Designing a nanobody against a GIY-YIG protein

The target is a GIY-YIG domain-containing protein from Vibrionaceae, possibly just one domain of it. The site combines its N-terminal helix with a later strand and loop, offering hydrophobic side chains, exposed backbone and acidic residues.

Target sequence: MNKSELLSQFKAALLDRKNRVNFDDRLNHAPNEAGIYGVFSEDRLVYVGESGCVRKRMRDIGSTYNHTLRRTIGTEMFESLPDYQPASSKKKFPEKMENLLNEHFSNLEVSFVSIDFGRTETEEYLVENLEPRYNKKKRENSHNKLFKRDSQRVAFSLCVGFSV

Starting nanobody: EVQLLESGGGEVQPGGSLRLSCAASGFPIGPYAMSWYRQAPGKQREWVSVINLIGTTDYAESVKGRFTISRDNAKNTLYLQMSSLRAEDTAVYYCAKLKYSNFEVVVAYWGQGTLVTVKP

Here is the predicted structure of the unmutated complex.
Amino acid sequence: MNKSELLSQFKAALLDRKNRVNFDDRLNHAPNEAGIYGVFSEDRLVYVGESGCVRKRMRDIGSTYNHTLRRTIGTEMFESLPDYQPASSKKKFPEKMENLLNEHFSNLEVSFVSIDFGRTETEEYLVENLEPRYNKKKRENSHNKLFKRDSQRVAFSLCVGFSV
Amino acid sequence: EVQLLESGGGEVQPGGSLRLSCAASGFPIGPYAMSWYRQAPGKQREWVSVINLIGTTDYAESVKGRFTISRDNAKNTLYLQMSSLRAEDTAVYYCAKLKYSNFEVVVAYWGQGTLVTVKP
Repeated sequence: MNKSELLSQFKAALLDRKNRVNFDDRLNHAPNEAGIYGVFSEDRLVYVGESGCVRKRMRDIGSTYNHTLRRTIGTEMFESLPDYQPASSKKKFPEKMENLLNEHFSNLEVSFVSIDFGRTETEEYLVENLEPRYNKKKRENSHNKLFKRDSQRVAFSLCVGFSV
Repeated sequence: EVQLLESGGGEVQPGGSLRLSCAASGFPIGPYAMSWYRQAPGKQREWVSVINLIGTTDYAESVKGRFTISRDNAKNTLYLQMSSLRAEDTAVYYCAKLKYSNFEVVVAYWGQGTLVTVKP
């Protein structure tokens, strides 16, 4: 099996409706392994991410402090409102906006594919190929791919060793 | 914890049939590639069959047309239906959970094995 064929299988598995679960069930289904995840809104892939520990990442994605996707969606939803205050890893949106954001996330679905090494390259392939709404389009050169592979090894070890 | 527990092995006559089961716990089997391997006495463990992460099946040439891999996601169980068994199919059969690393497929977890004996 060549790399191109395997990337096609990862794409198909991530997009398969049978592999999707409601956002509120994500922790029951998220693997305690390295991999990629897809986020779906109204049956459309809107974000692809990777993690050394998908279950921990699914725990983090529910918190404005801990995941850039949640902050990005909130910024899009709220930035034109007069009482808007930007969020960061240290500051939530105003409480009413956080409640609206929770409701929005409850309507999302997620899917997972477990991938040890090569998950960053897989994420980049999927972002380029599918152009999900909330992913930034960034193409890194060959040097950065090598560095990312080493980082994936470290992240995988942390997930296995710490199981958080 | 990930655990894989095989069952259904036993003695059978040549030409006979057996169905092996692999009960998985600690993870849902549906989104993962799952495989059967076997190890005959004095030989290296060899691949038998796979169901990949998109549900496509494949078989070692020596078992094509005789063995069928399947799974039941509701029961979290992988199966190997074996038919037209031959003496050379005698082995300990192992269930395996696969993972993808560096664009290769490797075994992440092994079951404990179940013995299949085809009488000479």

All structures and effects here are computed, and none has been checked by experiment. Numbering is sequential along each chain. Mutations are always in the binder, and each design builds on the current lead, initially the starting nanobody.

Problem: In CDR3, Phe103 nestles among target Lys3, Leu6, Leu7, Phe10, Gly118 and Glu121. What happens on mutating phenylalanine 103 to aspartate?

Solution: Computed binding goes down sharply, with no reliable placement of the binder. A small, charged group probably suits this largely hydrophobic pocket poorly.

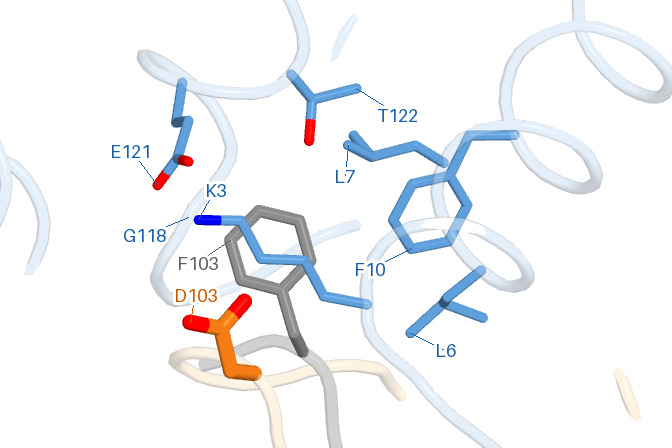
Phenylalanine 103 (gray) to aspartate (orange), overlaid on the earlier pose, with target Leu6, Leu7 and Phe10 (blue). The close-ups each come from a single predicted structure, whose polar contacts are dashed; the text goes by what most predictions agree on, which may be fewer bonds.

Problem: Binder Leu53 touches target Gln9, Phe10 and Ala13, while binder Lys97 forms a salt bridge with target Glu33. What if we combine leucine 53 to tyrosine, lysine 97 to histidine and, in the pocket, phenylalanine 103 to threonine?

Solution: The predicted effect is strongly negative, and no convincing complex emerges. Losing the ring or the charge pair could be responsible, as could crowding at 53.

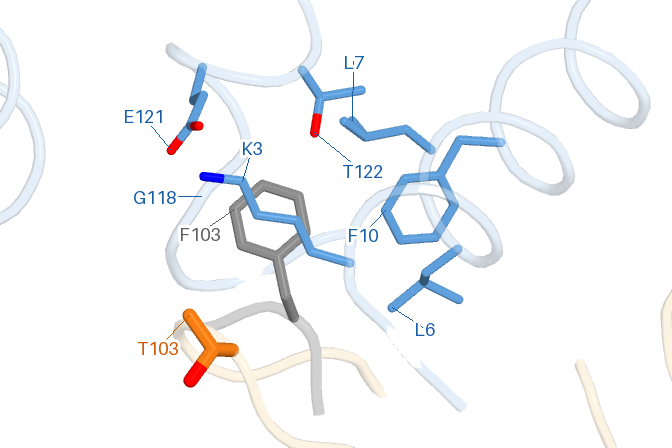
Phenylalanine 103 to threonine, overlaid on the earlier pose near target Leu7 and Phe10.

Problem: What about leucine 53 to isoleucine alone, at that same CDR2 contact with the target helix?

Solution: Computed binding goes up, and this becomes the current lead. Ile53 touches the same residues, so its different branching may simply fit the helix better.

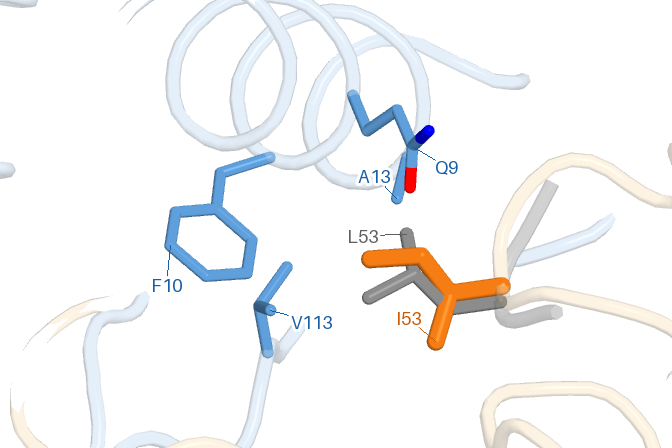
Leucine 53 to isoleucine, beside target Gln9, Phe10 and Ala13.

Problem: Binder Lys99 pairs with target Asp116. Binder Tyr100 rests on target Leu6 and Phe10, and its backbone and that of neighboring Asn102 hydrogen-bond to the target backbone at Asp116 and Phe117, respectively. How do lysine 99 to glutamate, tyrosine 100 to histidine and asparagine 102 to methionine fare?

Solution: The design is far less likely to bind, by the model, and has no dependable pose. Repulsion from target Asp116 and poorer hydrophobic cover are both plausible causes.

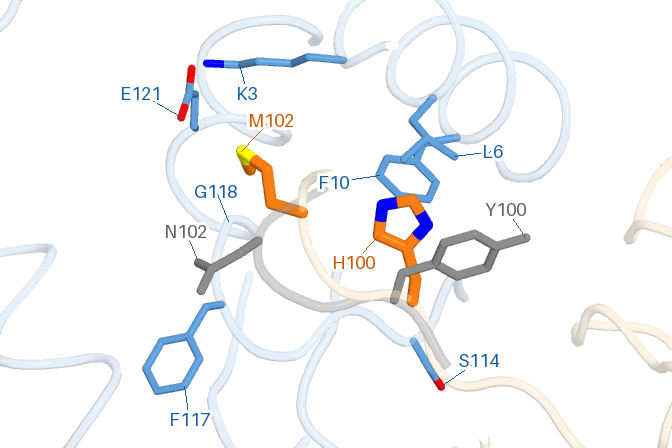
Tyrosine 100 to histidine and asparagine 102 to methionine, overlaid on the earlier pose near target Phe10 and Phe117.

Problem: In CDR2, Asn52 grazes target Gln9, and Ile54 lies against target Gln9, Ala12 and Ala13. What follows from asparagine 52 to tyrosine with isoleucine 54 to leucine?

Solution: The pair is predicted to destabilize the complex greatly. Tyr52 reaches target Met1, but Leu54 and binder Ile53 lose target Gln9. Ile53 also leaves target Phe10, and binder Phe103 leaves target Leu6, suggesting a disturbed fit along the helix.

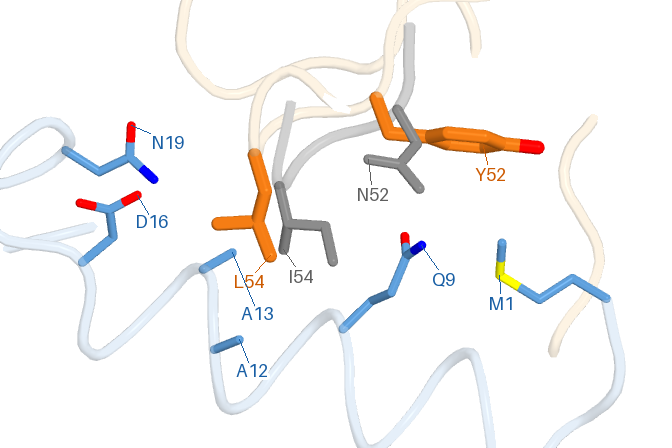
Asparagine 52 to tyrosine and isoleucine 54 to leucine, near target Met1, Gln9 and Ala13.

Problem: Pro31 in CDR1 only brushes target Asn19, while binder Phe103 fills the pocket. What do proline 31 to leucine and phenylalanine 103 to tryptophan do?

Solution: Computed binding is essentially unchanged, so the current lead stays. Leu31 settles against target Asn19, and Trp103 keeps the pocket contacts except target Phe10. A large hydrophobic ring seems tolerated.

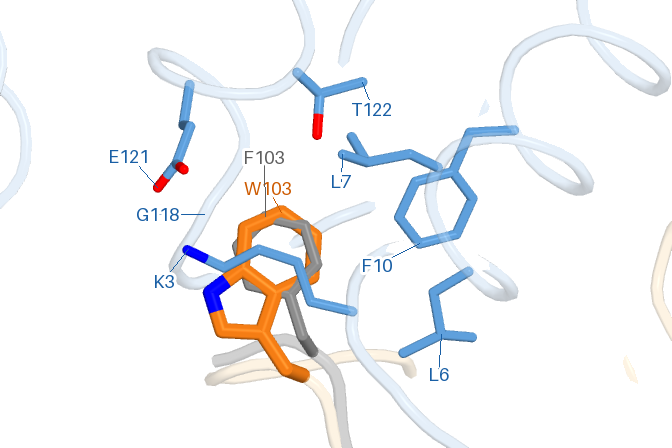
Phenylalanine 103 to tryptophan, among target Lys3, Leu7 and Phe10.

Problem: Neither Gly55 in CDR2 nor Val106 in CDR3 steadily touches the target. What should we expect from glycine 55 to aspartate with valine 106 to isoleucine?

Solution: The pair is computed to be favorable, and both enter the current lead. Neither makes a lasting contact, and binder Ile53 loses target Gln9, so the contacts do not explain the gain.

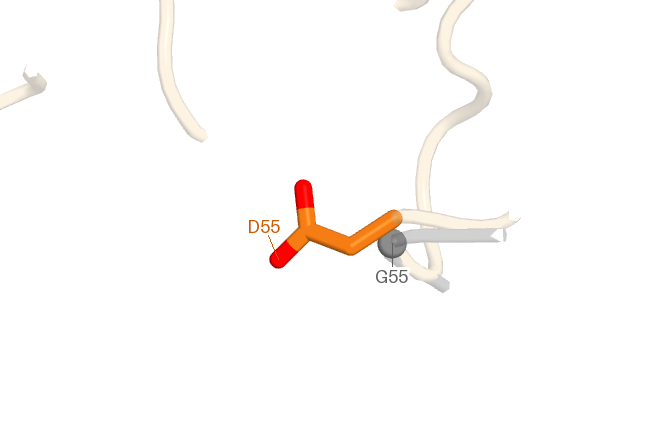
Glycine 55 to aspartate, with no target residue close enough to draw.

Problem: Binder Ile53 meets the target helix, binder Asn102 the loop backbone and binder Phe103 the pocket. What comes of isoleucine 53 to valine, asparagine 102 to glutamine and phenylalanine 103 to threonine?

Solution: Computed binding falls steeply, leaving the pose uncertain. The missing ring is again a suspect, though its effect is not isolated.

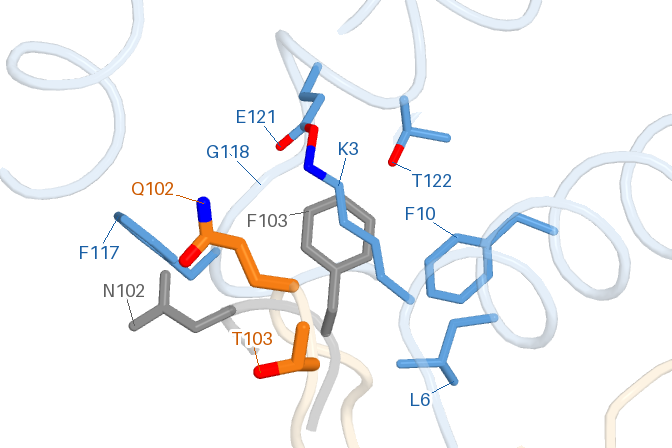
Phenylalanine 103 to threonine and asparagine 102 to glutamine, near target Phe10 and Phe117.

Problem: Ala108 in CDR3 has no consistent target contact. How does alanine 108 to serine fare?

Solution: The predicted effect is negative. Serine makes no steady contact either, leaving the cause unclear.

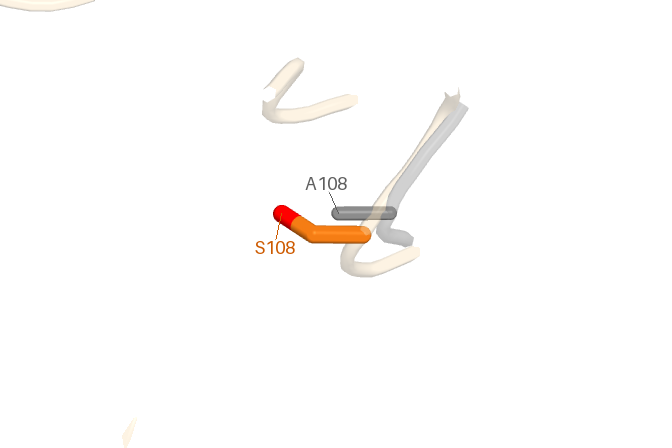
Alanine 108 to serine, with no target residue within drawing range.

Problem: Tyr32 in CDR1 now touches target Glu33 and hydrogen-bonds to target Ser114, beside the salt bridge from binder Lys97. What about tyrosine 32 to threonine with lysine 97 to tyrosine?

Solution: This is computed to be unfavorable. Thr32 loses contact, Tyr97 offers Glu33 a hydrogen bond instead of a charge, and the pose shifts, with binder Lys99 losing its salt bridge too. These polar contacts may help orient the binder.

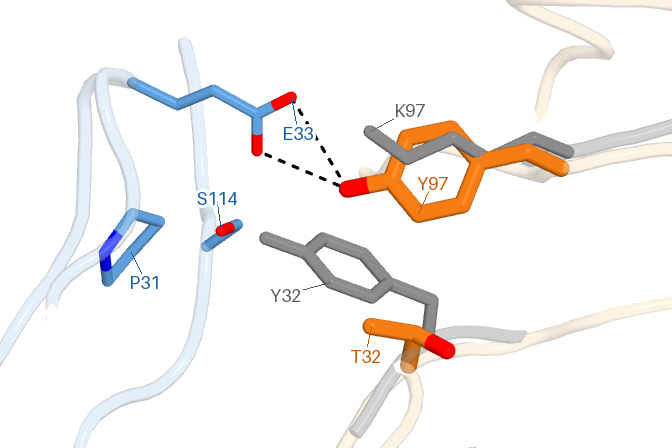
Tyrosine 32 to threonine and lysine 97 to tyrosine, near target Glu33 and Ser114.

Problem: Binder Ile53 and Phe103 both touch target Phe10. What results from isoleucine 53 to glycine with phenylalanine 103 to glutamate?

Solution: By the model, binding becomes much less likely, with no trustworthy pose. Removing one hydrophobic side chain and charging the other probably undoes the packing around Phe10.

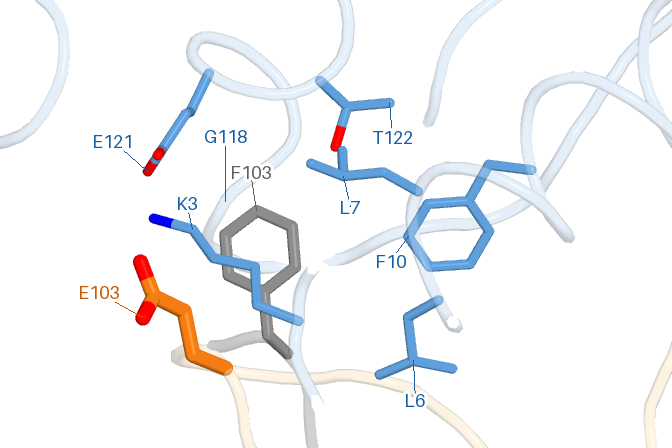
Phenylalanine 103 to glutamate, overlaid on the earlier pose near target Phe10 and Glu121.

Problem: Binder Tyr100 covers target Leu6 and Phe10, next to binder Phe103 in the pocket. How do tyrosine 100 to alanine and phenylalanine 103 to tyrosine turn out?

Solution: They are predicted to destabilize the complex severely, and no clear arrangement remains. The lost ring at 100, the added hydroxyl at 103, or both may be responsible.

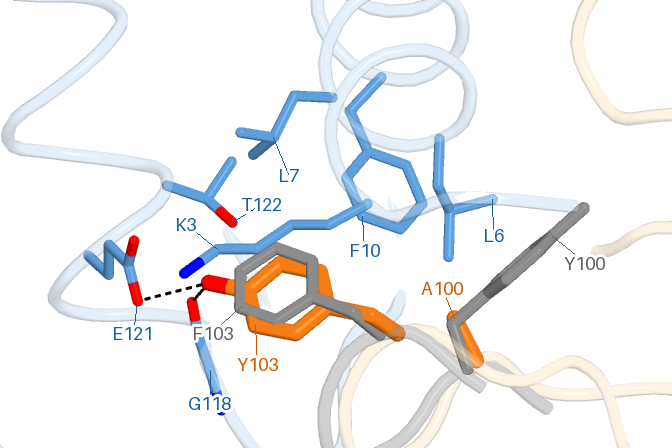
Tyrosine 100 to alanine and phenylalanine 103 to tyrosine, near target Leu6 and Phe10.

Problem: Binder Ser101 hydrogen-bonds to the backbone of target Phe117. What if serine 101 to asparagine accompanies isoleucine 53 to leucine at the helix and phenylalanine 103 to tyrosine in the pocket?

Solution: The combination is computed to be highly unfavorable, again without a credible pose. Tyrosine's recurrence suggests, without proving, that the pocket accommodates its hydroxyl poorly.

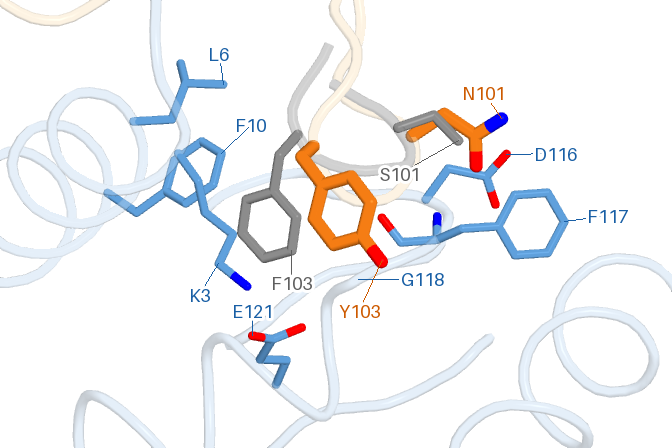
Serine 101 to asparagine and phenylalanine 103 to tyrosine, overlaid on the earlier pose near target Phe10 and Phe117.

Problem: Binder Asn52 makes only glancing contact with target Gln9. What does asparagine 52 to aspartate do?

Solution: Computed binding goes down, although Asp52 and binder Tyr100 both gain hydrogen bonds to Gln9. The contacts do not explain this; partly burying a charge may cost more than they return.

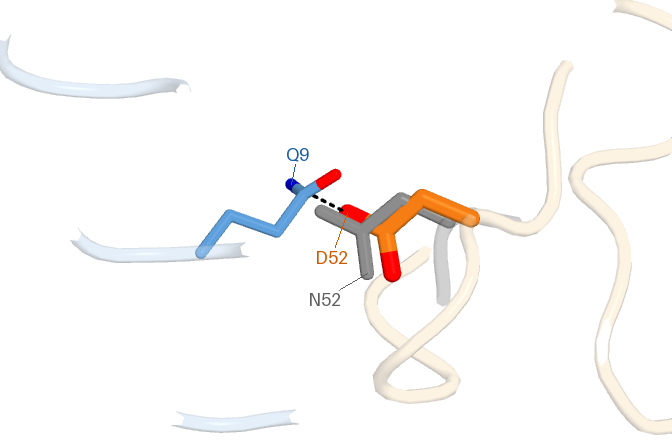
Asparagine 52 to aspartate, beside target Gln9.

Problem: Binder Ser101 and Asn102 hydrogen-bond to the backbone of target Phe117, while binder Ile106 has no steady partner. What follows from serine 101 to valine, asparagine 102 to phenylalanine and isoleucine 106 to glutamate?

Solution: The predicted effect is positive, and all three join the current lead. Val101 leans on target Phe117, while Phe102 keeps the backbone bond and lies against target Phe117, Gly118, Arg149 and Arg153. Glu106 has no steady contact. Binder Tyr100 gains a backbone bond to target Phe117, and binder Val105 reaches target Leu6, though binder Lys99 now touches target Asp116 without a salt bridge. Broader nonpolar packing probably helps, but no single mutation can take the credit.

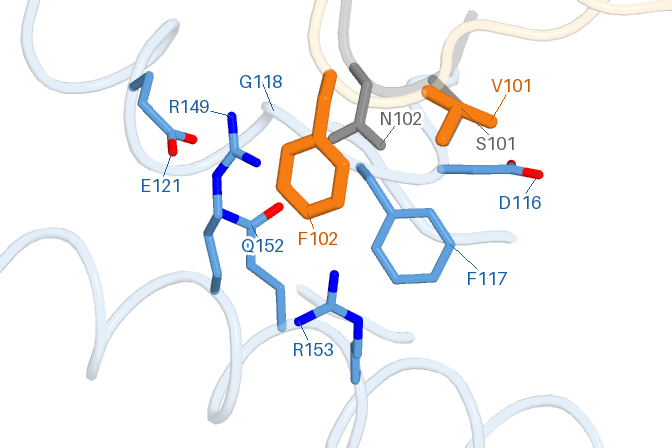
Serine 101 to valine and asparagine 102 to phenylalanine, near target Phe117, Arg149 and Arg153.

That design is the best overall, carrying Ile53, Asp55, Val101, Phe102 and Glu106. Its interface is confidently modelled, and its computed binding is far above that of the start.

Final sequence: EVQLLESGGGEVQPGGSLRLSCAASGFPIGPYAMSWYRQAPGKQREWVSVINIIDTTDYAESVKGRFTISRDNAKNTLYLQMSSLRAEDTAVYYCAKLKYVFFEVEVAYWGQGTLVTVKP

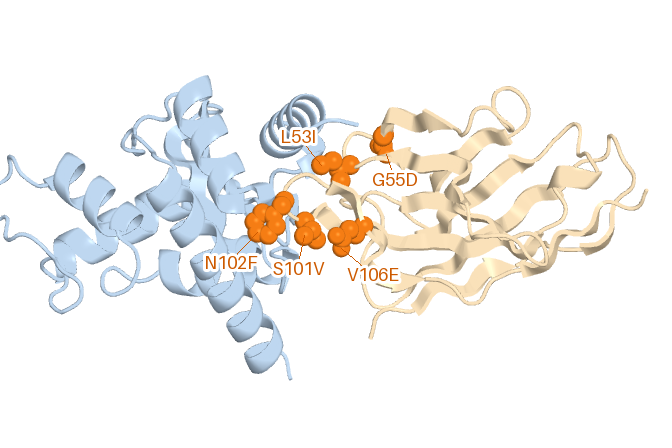
The final complex, with the target pale blue, the binder pale orange and changed side chains as orange spheres.

What, then, does this target want? The predictions favor an aromatic CDR3: Phe103 in the pocket, with tryptophan apparently tolerated, Tyr100 against the helix, and Val101 with Phe102 over target Phe117, supported by backbone hydrogen bonds. They favor isoleucines at binder 53 and 54 along the helix, neutral Asn52 beside them, and binder Tyr32 and Lys97 facing target Ser114 and Glu33. Binder Asp55 and Glu106 come with improved designs but have no clear role.

The predictions argue against aspartate at binder 103 or 52 and serine at 108. Less certainly, because the mutations come in groups, they discourage threonine, glutamate or tyrosine at 103, bulk at 52, an acid at 99 and smaller side chains at 100.